Substitutions in a nanobody directed at a DUF1307 protein

The target is a DUF1307 domain-containing protein from Erysipelotrichaceae, possibly a single domain of it. The site is a largely helical surface, bordered by strands and loops, that mixes acidic, aliphatic and aromatic side chains. All structures and binding changes described here are computational predictions, not experimental observations.

Target sequence: MKKLMVIMALCMMMVGCNSDDHEMVCTYKKDKDKGTITVRYSGDKIKQLQFDATQYIDSDLLDEVGEKDFEAYWRKNVEAYNKEGVSVDSAYDKETRMASMQIDVSLDQLKDRNYSDFYLNDNLSLKSFKKRVEDQLNYTCK

Starting nanobody (VHH, 113 residues): EVQLVESGGGVVQPGGSLRLSCVASRIIDEGDPFAWYRQTPGNQRDWLATIFNEEHKFYADSVKGRFTVSRDNAKNTVYLQMNSLRPEDTALYYCRDHEENYWGQGTLVTVSS

The two are predicted to dock like this:
């Protein structure tokens, strides 16, 4: 699985698999927490989003909730995004206390128009999305 | 600047009820964990309750069945409903934002006849 993910990341890093599409990468990092949003777009219209986030789970929170119950919560929380046009994956590493998620949104396949779950407006505007994730979530988009 | 503000503390008789509020200065995302603690002089803060969302709430055994944590994300507010209060519930009550690791200043609850 990790080897396959690395291969897929290298392919995605080779921009130009579709010469009509462009890519914007938004990143967030604070302490041990990090996130990456990869946006494929044409003009001002978003075609695909890939969210990849990892966050450190504080020992106090784990003591309050319990590690088993947190892992179950994390899995359910990420799985709630799973639907046609959206693929999800989650993990919790108890040795490092890192919780992770990957969410891939293919907007041409997305039938449920609840775009706000992905910080999108009805027009799928790149400009609006960039402003929202930078202003509200402290991402930096390049 | 203050990031969390607790309110709703006061003096109440044993068996009474109070509802505490914790207002965040930031927009709260779905699933951001918040917790309530309390502290008496000379002691460490005691955990009471943690909320991720309305379907995932956790309580310390000492308050289970008497206290209820809830949230209203539209108001950036987390609540603690405290029922069947006892003199040993007298403490300074704190809200904690686990996502940003903020603490409020506390609100005092006194349970006394």
């Amino acid at each position: 699985m990790k080897k396959l993910m690395v291969i897929m990341a290298l392919c995605m890093m080779m921009v130009g698999c579709n010469s009509d599409d462009h890519e914007m990468v938004c990143t967030y990092k604070k302490d041990k927490d990090k996130g990456t949003i990869t946006v494929r777009y044409s003009g001002d219209k978003i075609k695909q989003l890939q969210f990849d986030a990892t966050q450190y789970i504080d020992s106090d929170l784990l003591d309050e909730v319990g590690e088993k119950d947190f892992e179950a919560y994390w899995r359910k929380n990420v799985e709630a995004y799973n639907k046609e046009g959206v693929s999800v994956d989650s993990a919790y590493d108890k040795e490092t206390r890192m919780a992770s998620m990957q969410i891939d949104v293919s907007l041409d396949q997305l039938k449920d128009r609840n775009y706000s779950d992905f910080y999108l407006n009805d027009n799928l505007s790149l400009k609006s999305f960039k402003k929202r994730v930078e202003d509200q979530l402290n991402y930096t988009c390049k | 600047e203050v990031q969390l503000v607790e309110s709703g503390g006061g003096v109440v008789q044993p068996g009474g009820s109070l509802r505490l509020s914790c207002v965040a200065s930031r927009i709260i995302d779905e699933g951001d964990p918040f917790a309530w603690y309390r502290q008496t002089p000379g002691n460490q803060r005691d955990w009471l309750a943690t909320i991720f969302n309305e379907e995932h709430k956790f309580y310390a055994d000492s308050v289970k069945g008497r206290f209820t944590v809830s949230r209203d994300n539209a108001k950036n507010t987390v609540y603690l409903q405290m029922n069947s209060l006892r003199p040993e519930d007298t403490a300074l009550y704190y809200c904690r934002d686990h996502e940003e690791n903020y603490w409020g200043q506390g609100t005092l609850v006194t349970v006394s006849s």

Numbering is sequential along each chain and follows no antibody scheme. Every substitution is in the nanobody, and each step is built on and compared with the best design so far, the current lead.

Step 1 is His56Trp in CDR2, where the histidine rests against the target's Tyr73. The substitution is predicted to strengthen binding and is carried forward. Trp56 keeps that contact and also reaches the target's Ala72 and Lys76, so its broader ring probably covers more of the helix face.

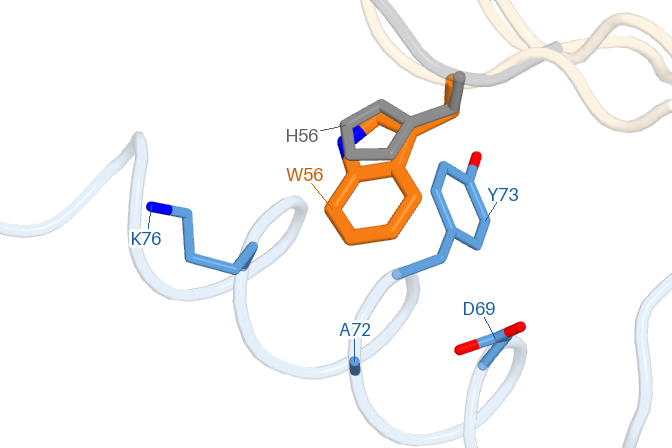
His56Trp beside target Asp69, Ala72, Tyr73 and Lys76, with the old side chain gray, the new one orange and target residues blue. In every panel, a dashed line is a polar contact in that particular model; the text counts only contacts that most of the models share.

Step 2, Trp56Met, replaces the ring lying across the target's Ala72, Tyr73 and Lys76. Computed binding goes down sharply, and the tryptophan stays. Methionine holds on to Tyr73 alone, which suggests that a slim, flexible hydrophobic chain cannot substitute for a wide, flat surface.

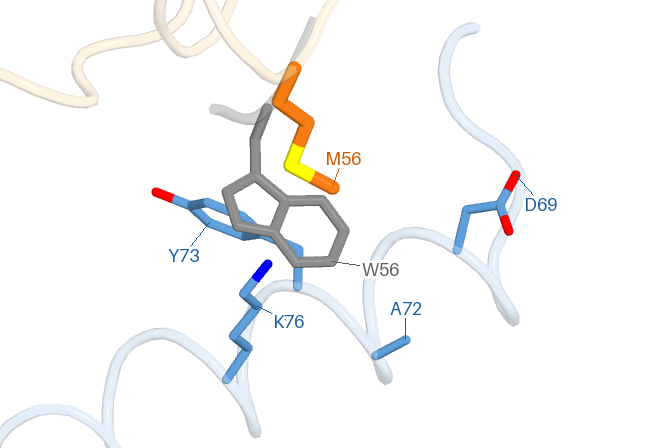
Trp56Met with target Asp69, Ala72, Tyr73 and Lys76.

Step 3 makes Thr50Asn/Phe52Asp in CDR2. Thr50 hydrogen-bonds to the target's Glu64, and Phe52 sits on a patch formed by target Leu61, Val65, Phe70 and Tyr73. The pair is predicted to be very harmful and is dropped. No reliable bound arrangement emerges. A carboxylate on a hydrophobic patch flanked by acids is a plausible cause, though the change at position 50 may contribute.

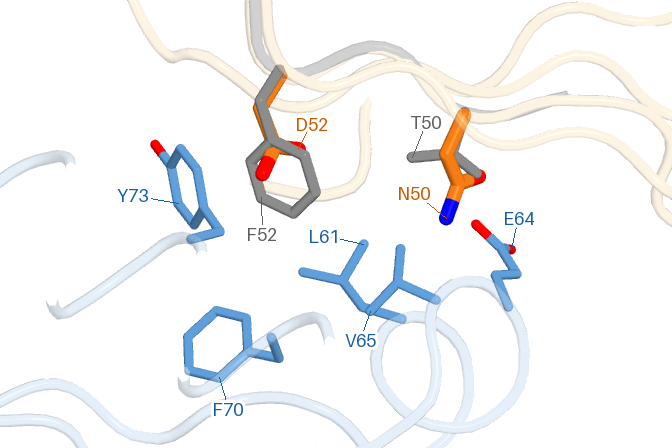
Thr50Asn/Phe52Asp laid onto the earlier pose, with target Leu61, Glu64, Val65, Phe70 and Tyr73.

Step 4 is Phe58Tyr, at a CDR2 ring that lies against the target's Val65 and Asp69. Predicted affinity is essentially unchanged, so the current lead keeps Phe58. Tyrosine preserves the packing and adds a hydrogen bond to Asp69, which may merely replace one that the acid already makes with water.

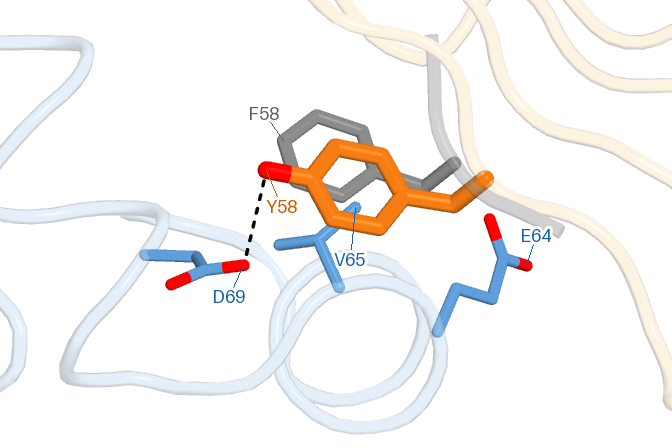
Phe58Tyr with target Glu64, Val65 and Asp69.

In step 5, Gly31Asn adds a side chain to a CDR1 residue that only grazes the target's Tyr73. It is predicted to be harmless but of no benefit, and the current lead stands. Asn31 hydrogen-bonds to the target's Asn77, a gain that is perhaps offset by the loss of glycine's backbone freedom.

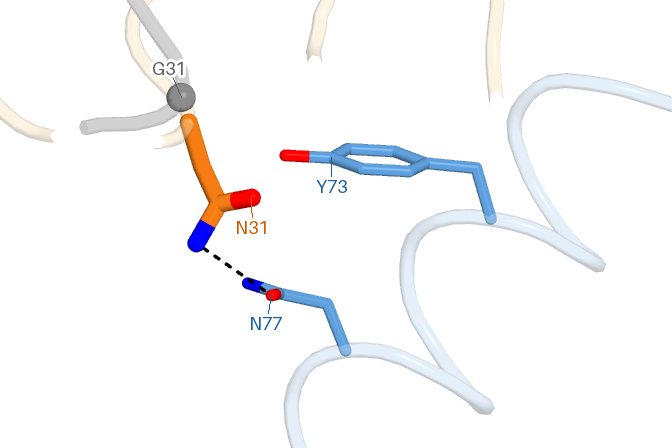
Gly31Asn with target Tyr73 and Asn77.

Step 6 combines Trp56Ile/His98Glu. Trp56 covers the target's Ala72, Tyr73 and Lys76, while His98 in CDR3 contacts target Asp60, Leu61 and Glu64, with a hydrogen bond to the last. Predicted affinity decreases greatly, and neither substitution is kept. The complex can no longer be modelled with confidence. Glutamate would bring negative charge to an acidic surface and isoleucine would cover less of the helix, so either could be responsible.

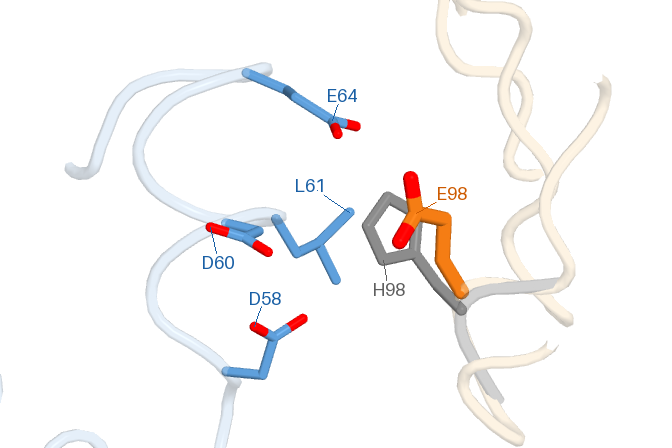
His98Glu laid onto the earlier pose, with target Asp58, Asp60, Leu61 and Glu64.

Step 7, Pro33Asn, alters a CDR1 proline that leans on the target's Leu61. This is predicted to weaken binding and is set aside. Asn33 only brushes target Gln55, Leu61 and Tyr73. In the framework, Tyr37 gains packing against the target's Glu64 while Trp47 loses its hydrogen bond to it. In this setting the amide appears to give up a nonpolar contact without finding a polar partner.

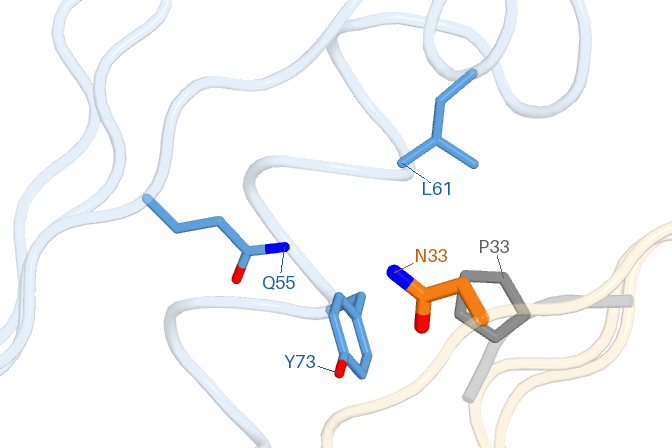
Pro33Asn with target Gln55, Leu61 and Tyr73.

Step 8 is Arg96Asn in CDR3, where the arginine lies against the target's Asp60 and forms a salt bridge with it. Computed binding goes down, so Arg96 remains. Asn96 makes no lasting contact with the target, presumably because it has neither the reach nor the positive charge to engage the acid.

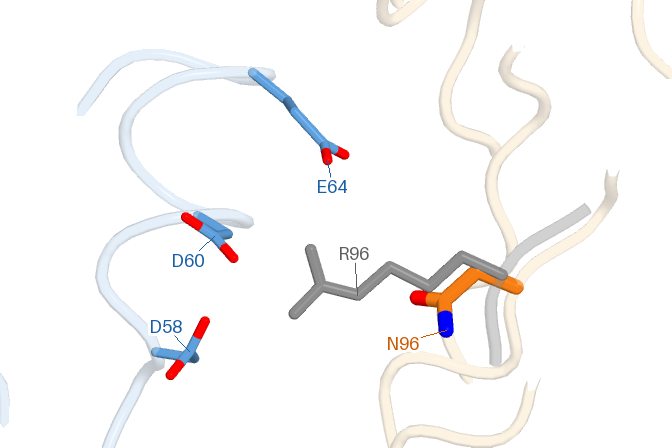
Arg96Asn with target Asp58, Asp60 and Glu64.

Step 9 introduces Ala35Tyr/Trp56Gln. Ala35 in CDR1 is at the edge of contact with the target's Glu64, and Trp56 spans target Ala72, Tyr73 and Lys76. The combination is predicted to diminish binding severely and is discarded. Its position on the target is uncertain. Tyrosine may crowd a space that suits alanine, and glutamine lacks the ring surface of tryptophan, but the effects cannot be separated.

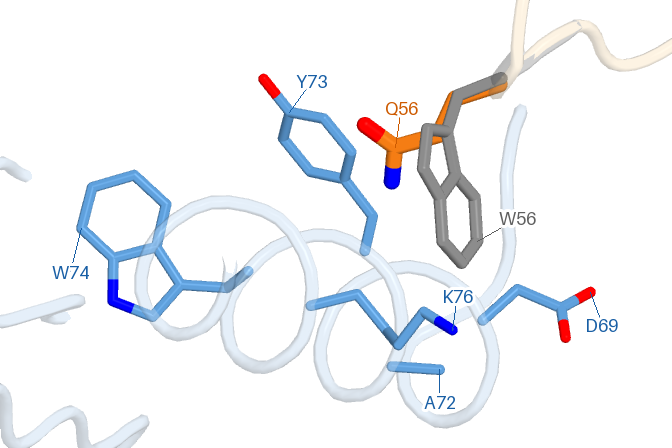
Trp56Gln laid onto the earlier pose, with target Asp69, Ala72, Tyr73, Trp74 and Lys76.

Step 10, Pro33Arg/Arg96Gly, changes the proline on the target's Leu61 and the arginine paired with its Asp60. Predicted affinity decreases steeply, leaving the current lead in place. No dependable pose is found. Both positions were sensitive when changed singly, and an arginine in CDR1 apparently does not make up for the one removed from CDR3.

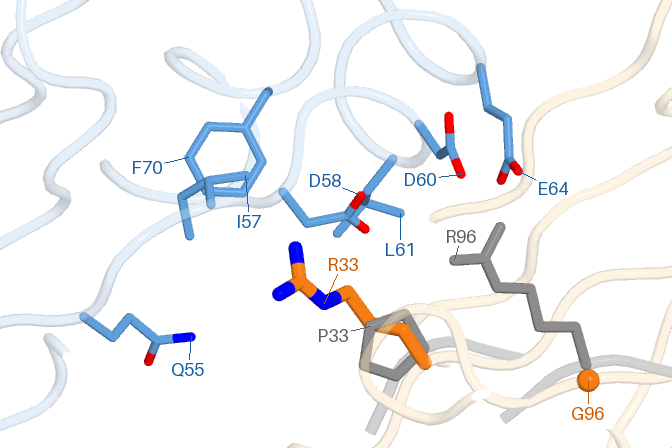
Pro33Arg/Arg96Gly laid onto the earlier pose, with target Gln55, Ile57, Asp58, Asp60, Leu61, Glu64 and Phe70.

Step 11 is Gly31Phe, again at the glycine that skims the target's Tyr73. Computed binding stays about level, and the substitution is not adopted. Yet Phe31 packs against target Trp74, Asn77, Val78, Tyr81 and Met101. The nanobody's Ile27 also meets target Gln136, and its Glu30 hydrogen-bonds to target Tyr81 and, through the backbone, to Tyr73. The contacts do not explain the flat result, and they show that a larger interface need not raise predicted affinity.

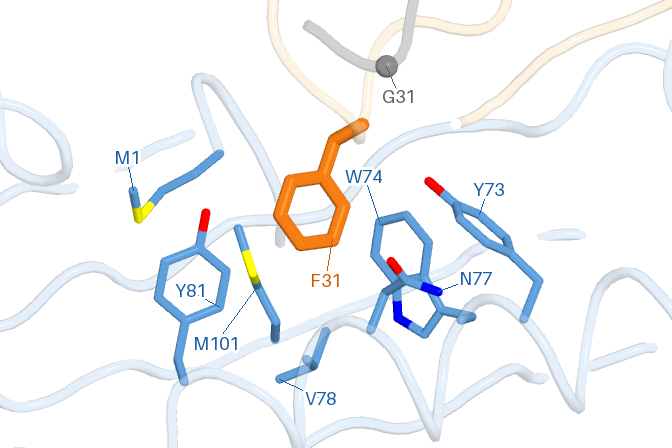
Gly31Phe with target Met1, Tyr73, Trp74, Asn77, Val78, Tyr81 and Met101.

Step 12 pairs Trp56Ile/Arg96Ser, replacing the ring on the target's Ala72, Tyr73 and Lys76 and the salt bridge partner of its Asp60. This is predicted to weaken binding greatly and is not retained. The variant has no well-defined placement. Since each position suffered from a smaller residue in earlier steps, two anchors are probably lost at once.

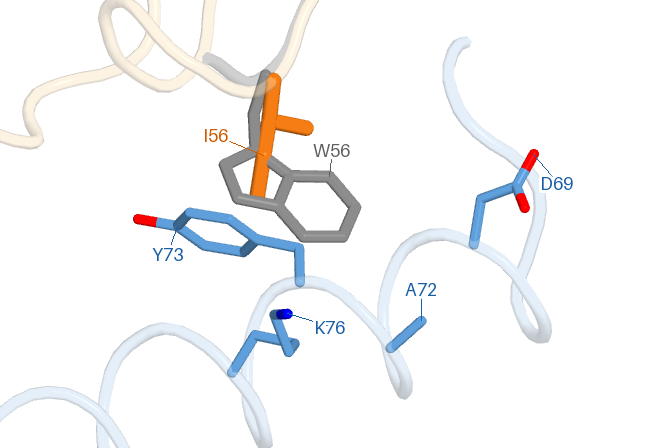
Trp56Ile laid onto the earlier pose, with target Asp69, Ala72, Tyr73 and Lys76.

Step 13 is Phe52Leu/Glu99Arg. Phe52 occupies the target's Leu61, Val65, Phe70 and Tyr73 patch, while Glu99 in CDR3 has no stable contact, although it lay near the target's Asp33 in the starting design. The pair is predicted to boost binding, and the variant becomes the current lead. Leu52 contacts target Val65 and Tyr73, and Arg99 rests on target Gln55. The nanobody's Glu30 gains a backbone hydrogen bond to Tyr73, and Trp56 trades target Lys76 for Asp69. Reversing the charge may suit this acidic surface, and leucine may let the loops settle differently, but neither is tested alone.

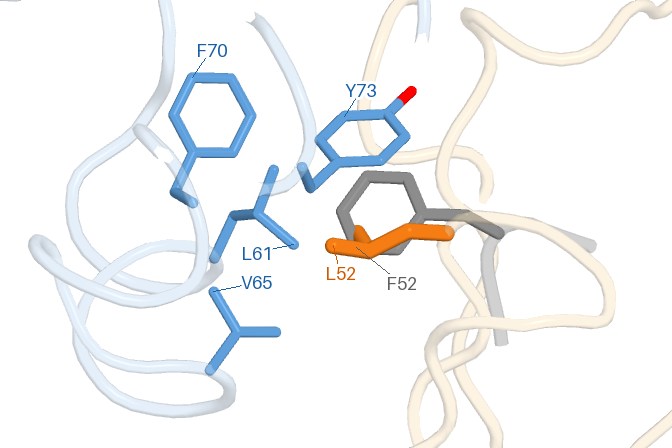
Phe52Leu with target Leu61, Val65, Phe70 and Tyr73.

Step 14 makes Gly31Asn/Pro33Asn in CDR1. Gly31 now lightly touches the target's Gln55 and Tyr73, and Pro33 still leans on its Leu61. Predicted affinity increases, and both substitutions are carried forward. Asn31 packs against target Trp74 and hydrogen-bonds to Asn77 and, through the backbone, to Gln55. Asn33 keeps the Leu61 contact and hydrogen-bonds to Tyr73. The nanobody's Glu30 adds a backbone bond to Asn77, and Leu52 extends to Leu61 and Phe70. Singly, on the earlier lead, these substitutions were predicted to be neutral and harmful, respectively. Their benefit here probably depends on each other, on the changes from step 13, or on both.

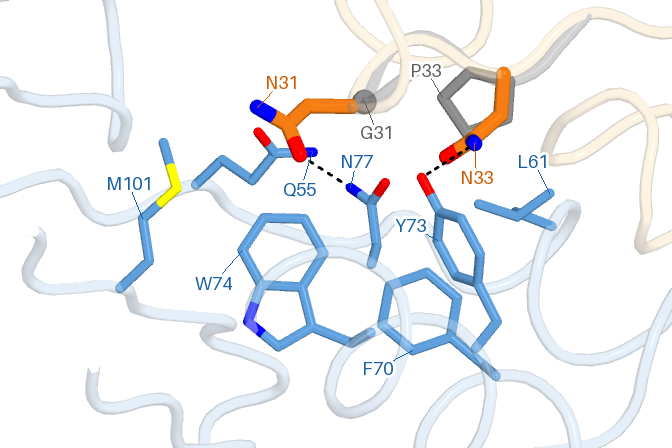
Gly31Asn/Pro33Asn with target Gln55, Leu61, Phe70, Tyr73, Trp74, Asn77 and Met101.

Step 15 is Glu30Asp/Leu52Tyr. Glu30 in CDR1 makes backbone hydrogen bonds to the target's Tyr73 and Asn77, and Leu52 fills the hydrophobic patch around target Val65 and Phe70. Computed binding goes far down, and the current lead is kept. No convincing complex is obtained. Phenylalanine fitted at position 52 earlier, so a ring alone is an unlikely explanation. A buried hydroxyl, tighter space beside the altered CDR1, or a loop disturbed by aspartate could each contribute.

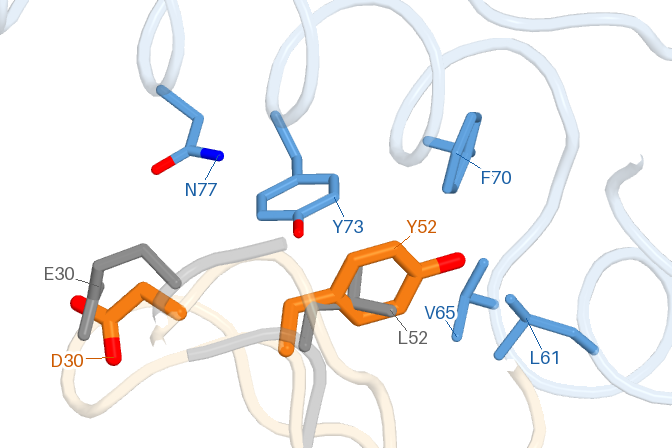
Glu30Asp/Leu52Tyr laid onto the earlier pose, with target Leu61, Val65, Phe70, Tyr73 and Asn77.

Step 16 combines Ile27Leu/Leu52Gly. Ile27 in CDR1 touches the target's Gln136, and Leu52 contacts target Leu61, Val65, Phe70 and Tyr73. The pair is predicted to be strongly harmful and is dropped. Leu27 reaches target Tyr119 and Leu137 as well as Gln136, but Gly52 offers only a backbone hydrogen bond to Tyr73. The nanobody's Asn53 replaces Asn31 as a partner of target Asn77, Trp56 shifts from target Ala72 toward Val65, and Trp47 hydrogen-bonds to target Glu64. Emptying the hydrophobic patch probably costs more than these new contacts return, though Leu27 is not tested separately.

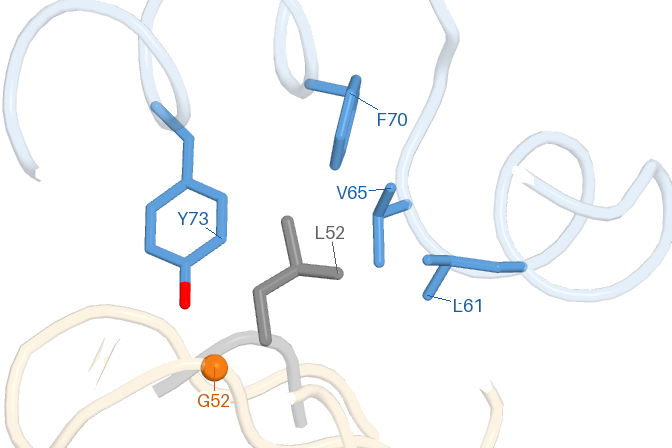
Leu52Gly with target Leu61, Val65, Phe70 and Tyr73.

Step 17, Asn33Pro/Trp56His, restores the starting residues at both positions. Asn33 contacts the target's Leu61 and hydrogen-bonds to its Tyr73, while Trp56 covers target Asp69, Ala72 and Tyr73. This is predicted to diminish binding greatly, so the current lead stands. Pro33 retains only Leu61, His56 retains only Tyr73, and Leu52 loses target Phe70. The result agrees with the preference for tryptophan in step 1, and the missing hydrogen bond may add to the loss.

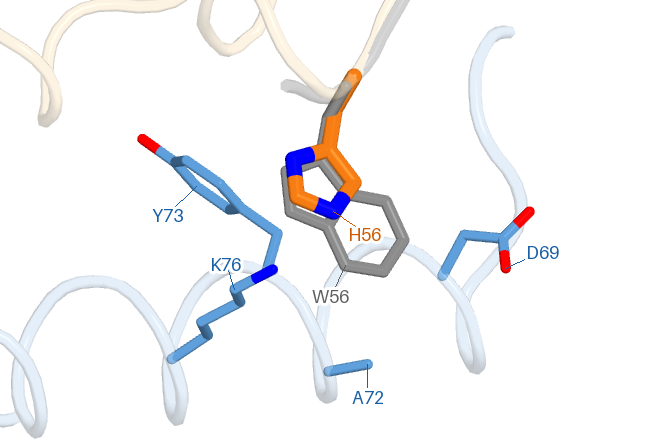
Trp56His with target Asp69, Ala72, Tyr73 and Lys76.

The best design overall is that of step 14, carrying Gly31Asn/Pro33Asn/Phe52Leu/His56Trp/Glu99Arg. Its interface is modelled with confidence, and it is predicted to bind far more strongly than the starting nanobody.

Final sequence: EVQLVESGGGVVQPGGSLRLSCVASRIIDENDNFAWYRQTPGNQRDWLATILNEEWKFYADSVKGRFTVSRDNAKNTVYLQMNSLRPEDTALYYCRDHRENYWGQGTLVTVSS

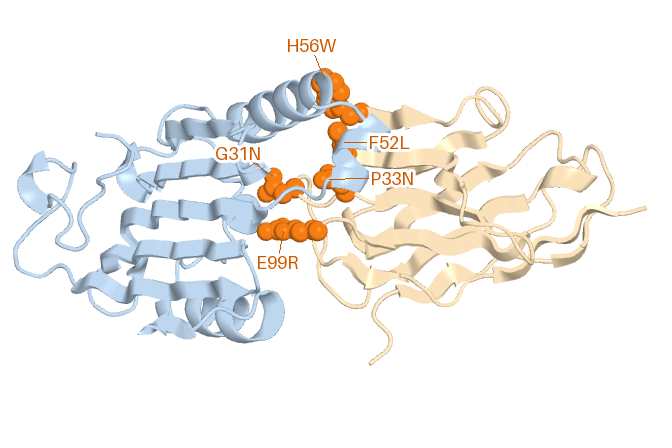
The final complex, with the target pale blue, the nanobody pale orange and side chains that differ from the start as orange spheres.

The predictions favor a binder that covers the target's hydrophobic helical surface and complements the acids beside it. The clearest preferences, each supported by single substitutions, are tryptophan at nanobody position 56, over target Ala72 and Tyr73, and a long, positive arginine at 96, against target Asp60 and, in the final model, Asp58. Position 52 appears to need a nonpolar side chain, leucine or phenylalanine, on target Leu61, Val65, Phe70 and Tyr73, while position 58 accepts phenylalanine or tyrosine. Asparagines at 31 and 33 are favored as a pair, in the presence of Leu52 and Arg99, and hydrogen-bond around target Gln55, Tyr73 and Asn77. The nanobody's Tyr37, Thr50 and His98 supply hydrogen bonds to target Glu64, and its Glu100 and Tyr102 engage target Lys30, although none is tested alone.

The predictions disfavor smaller residues at 56 and 96. On the weaker evidence of combined substitutions, they also disfavor aspartate, glycine or tyrosine at 52, glutamate at 98 and a bulky residue at 35. Extra contacts at 31 or 58 do not by themselves raise predicted affinity.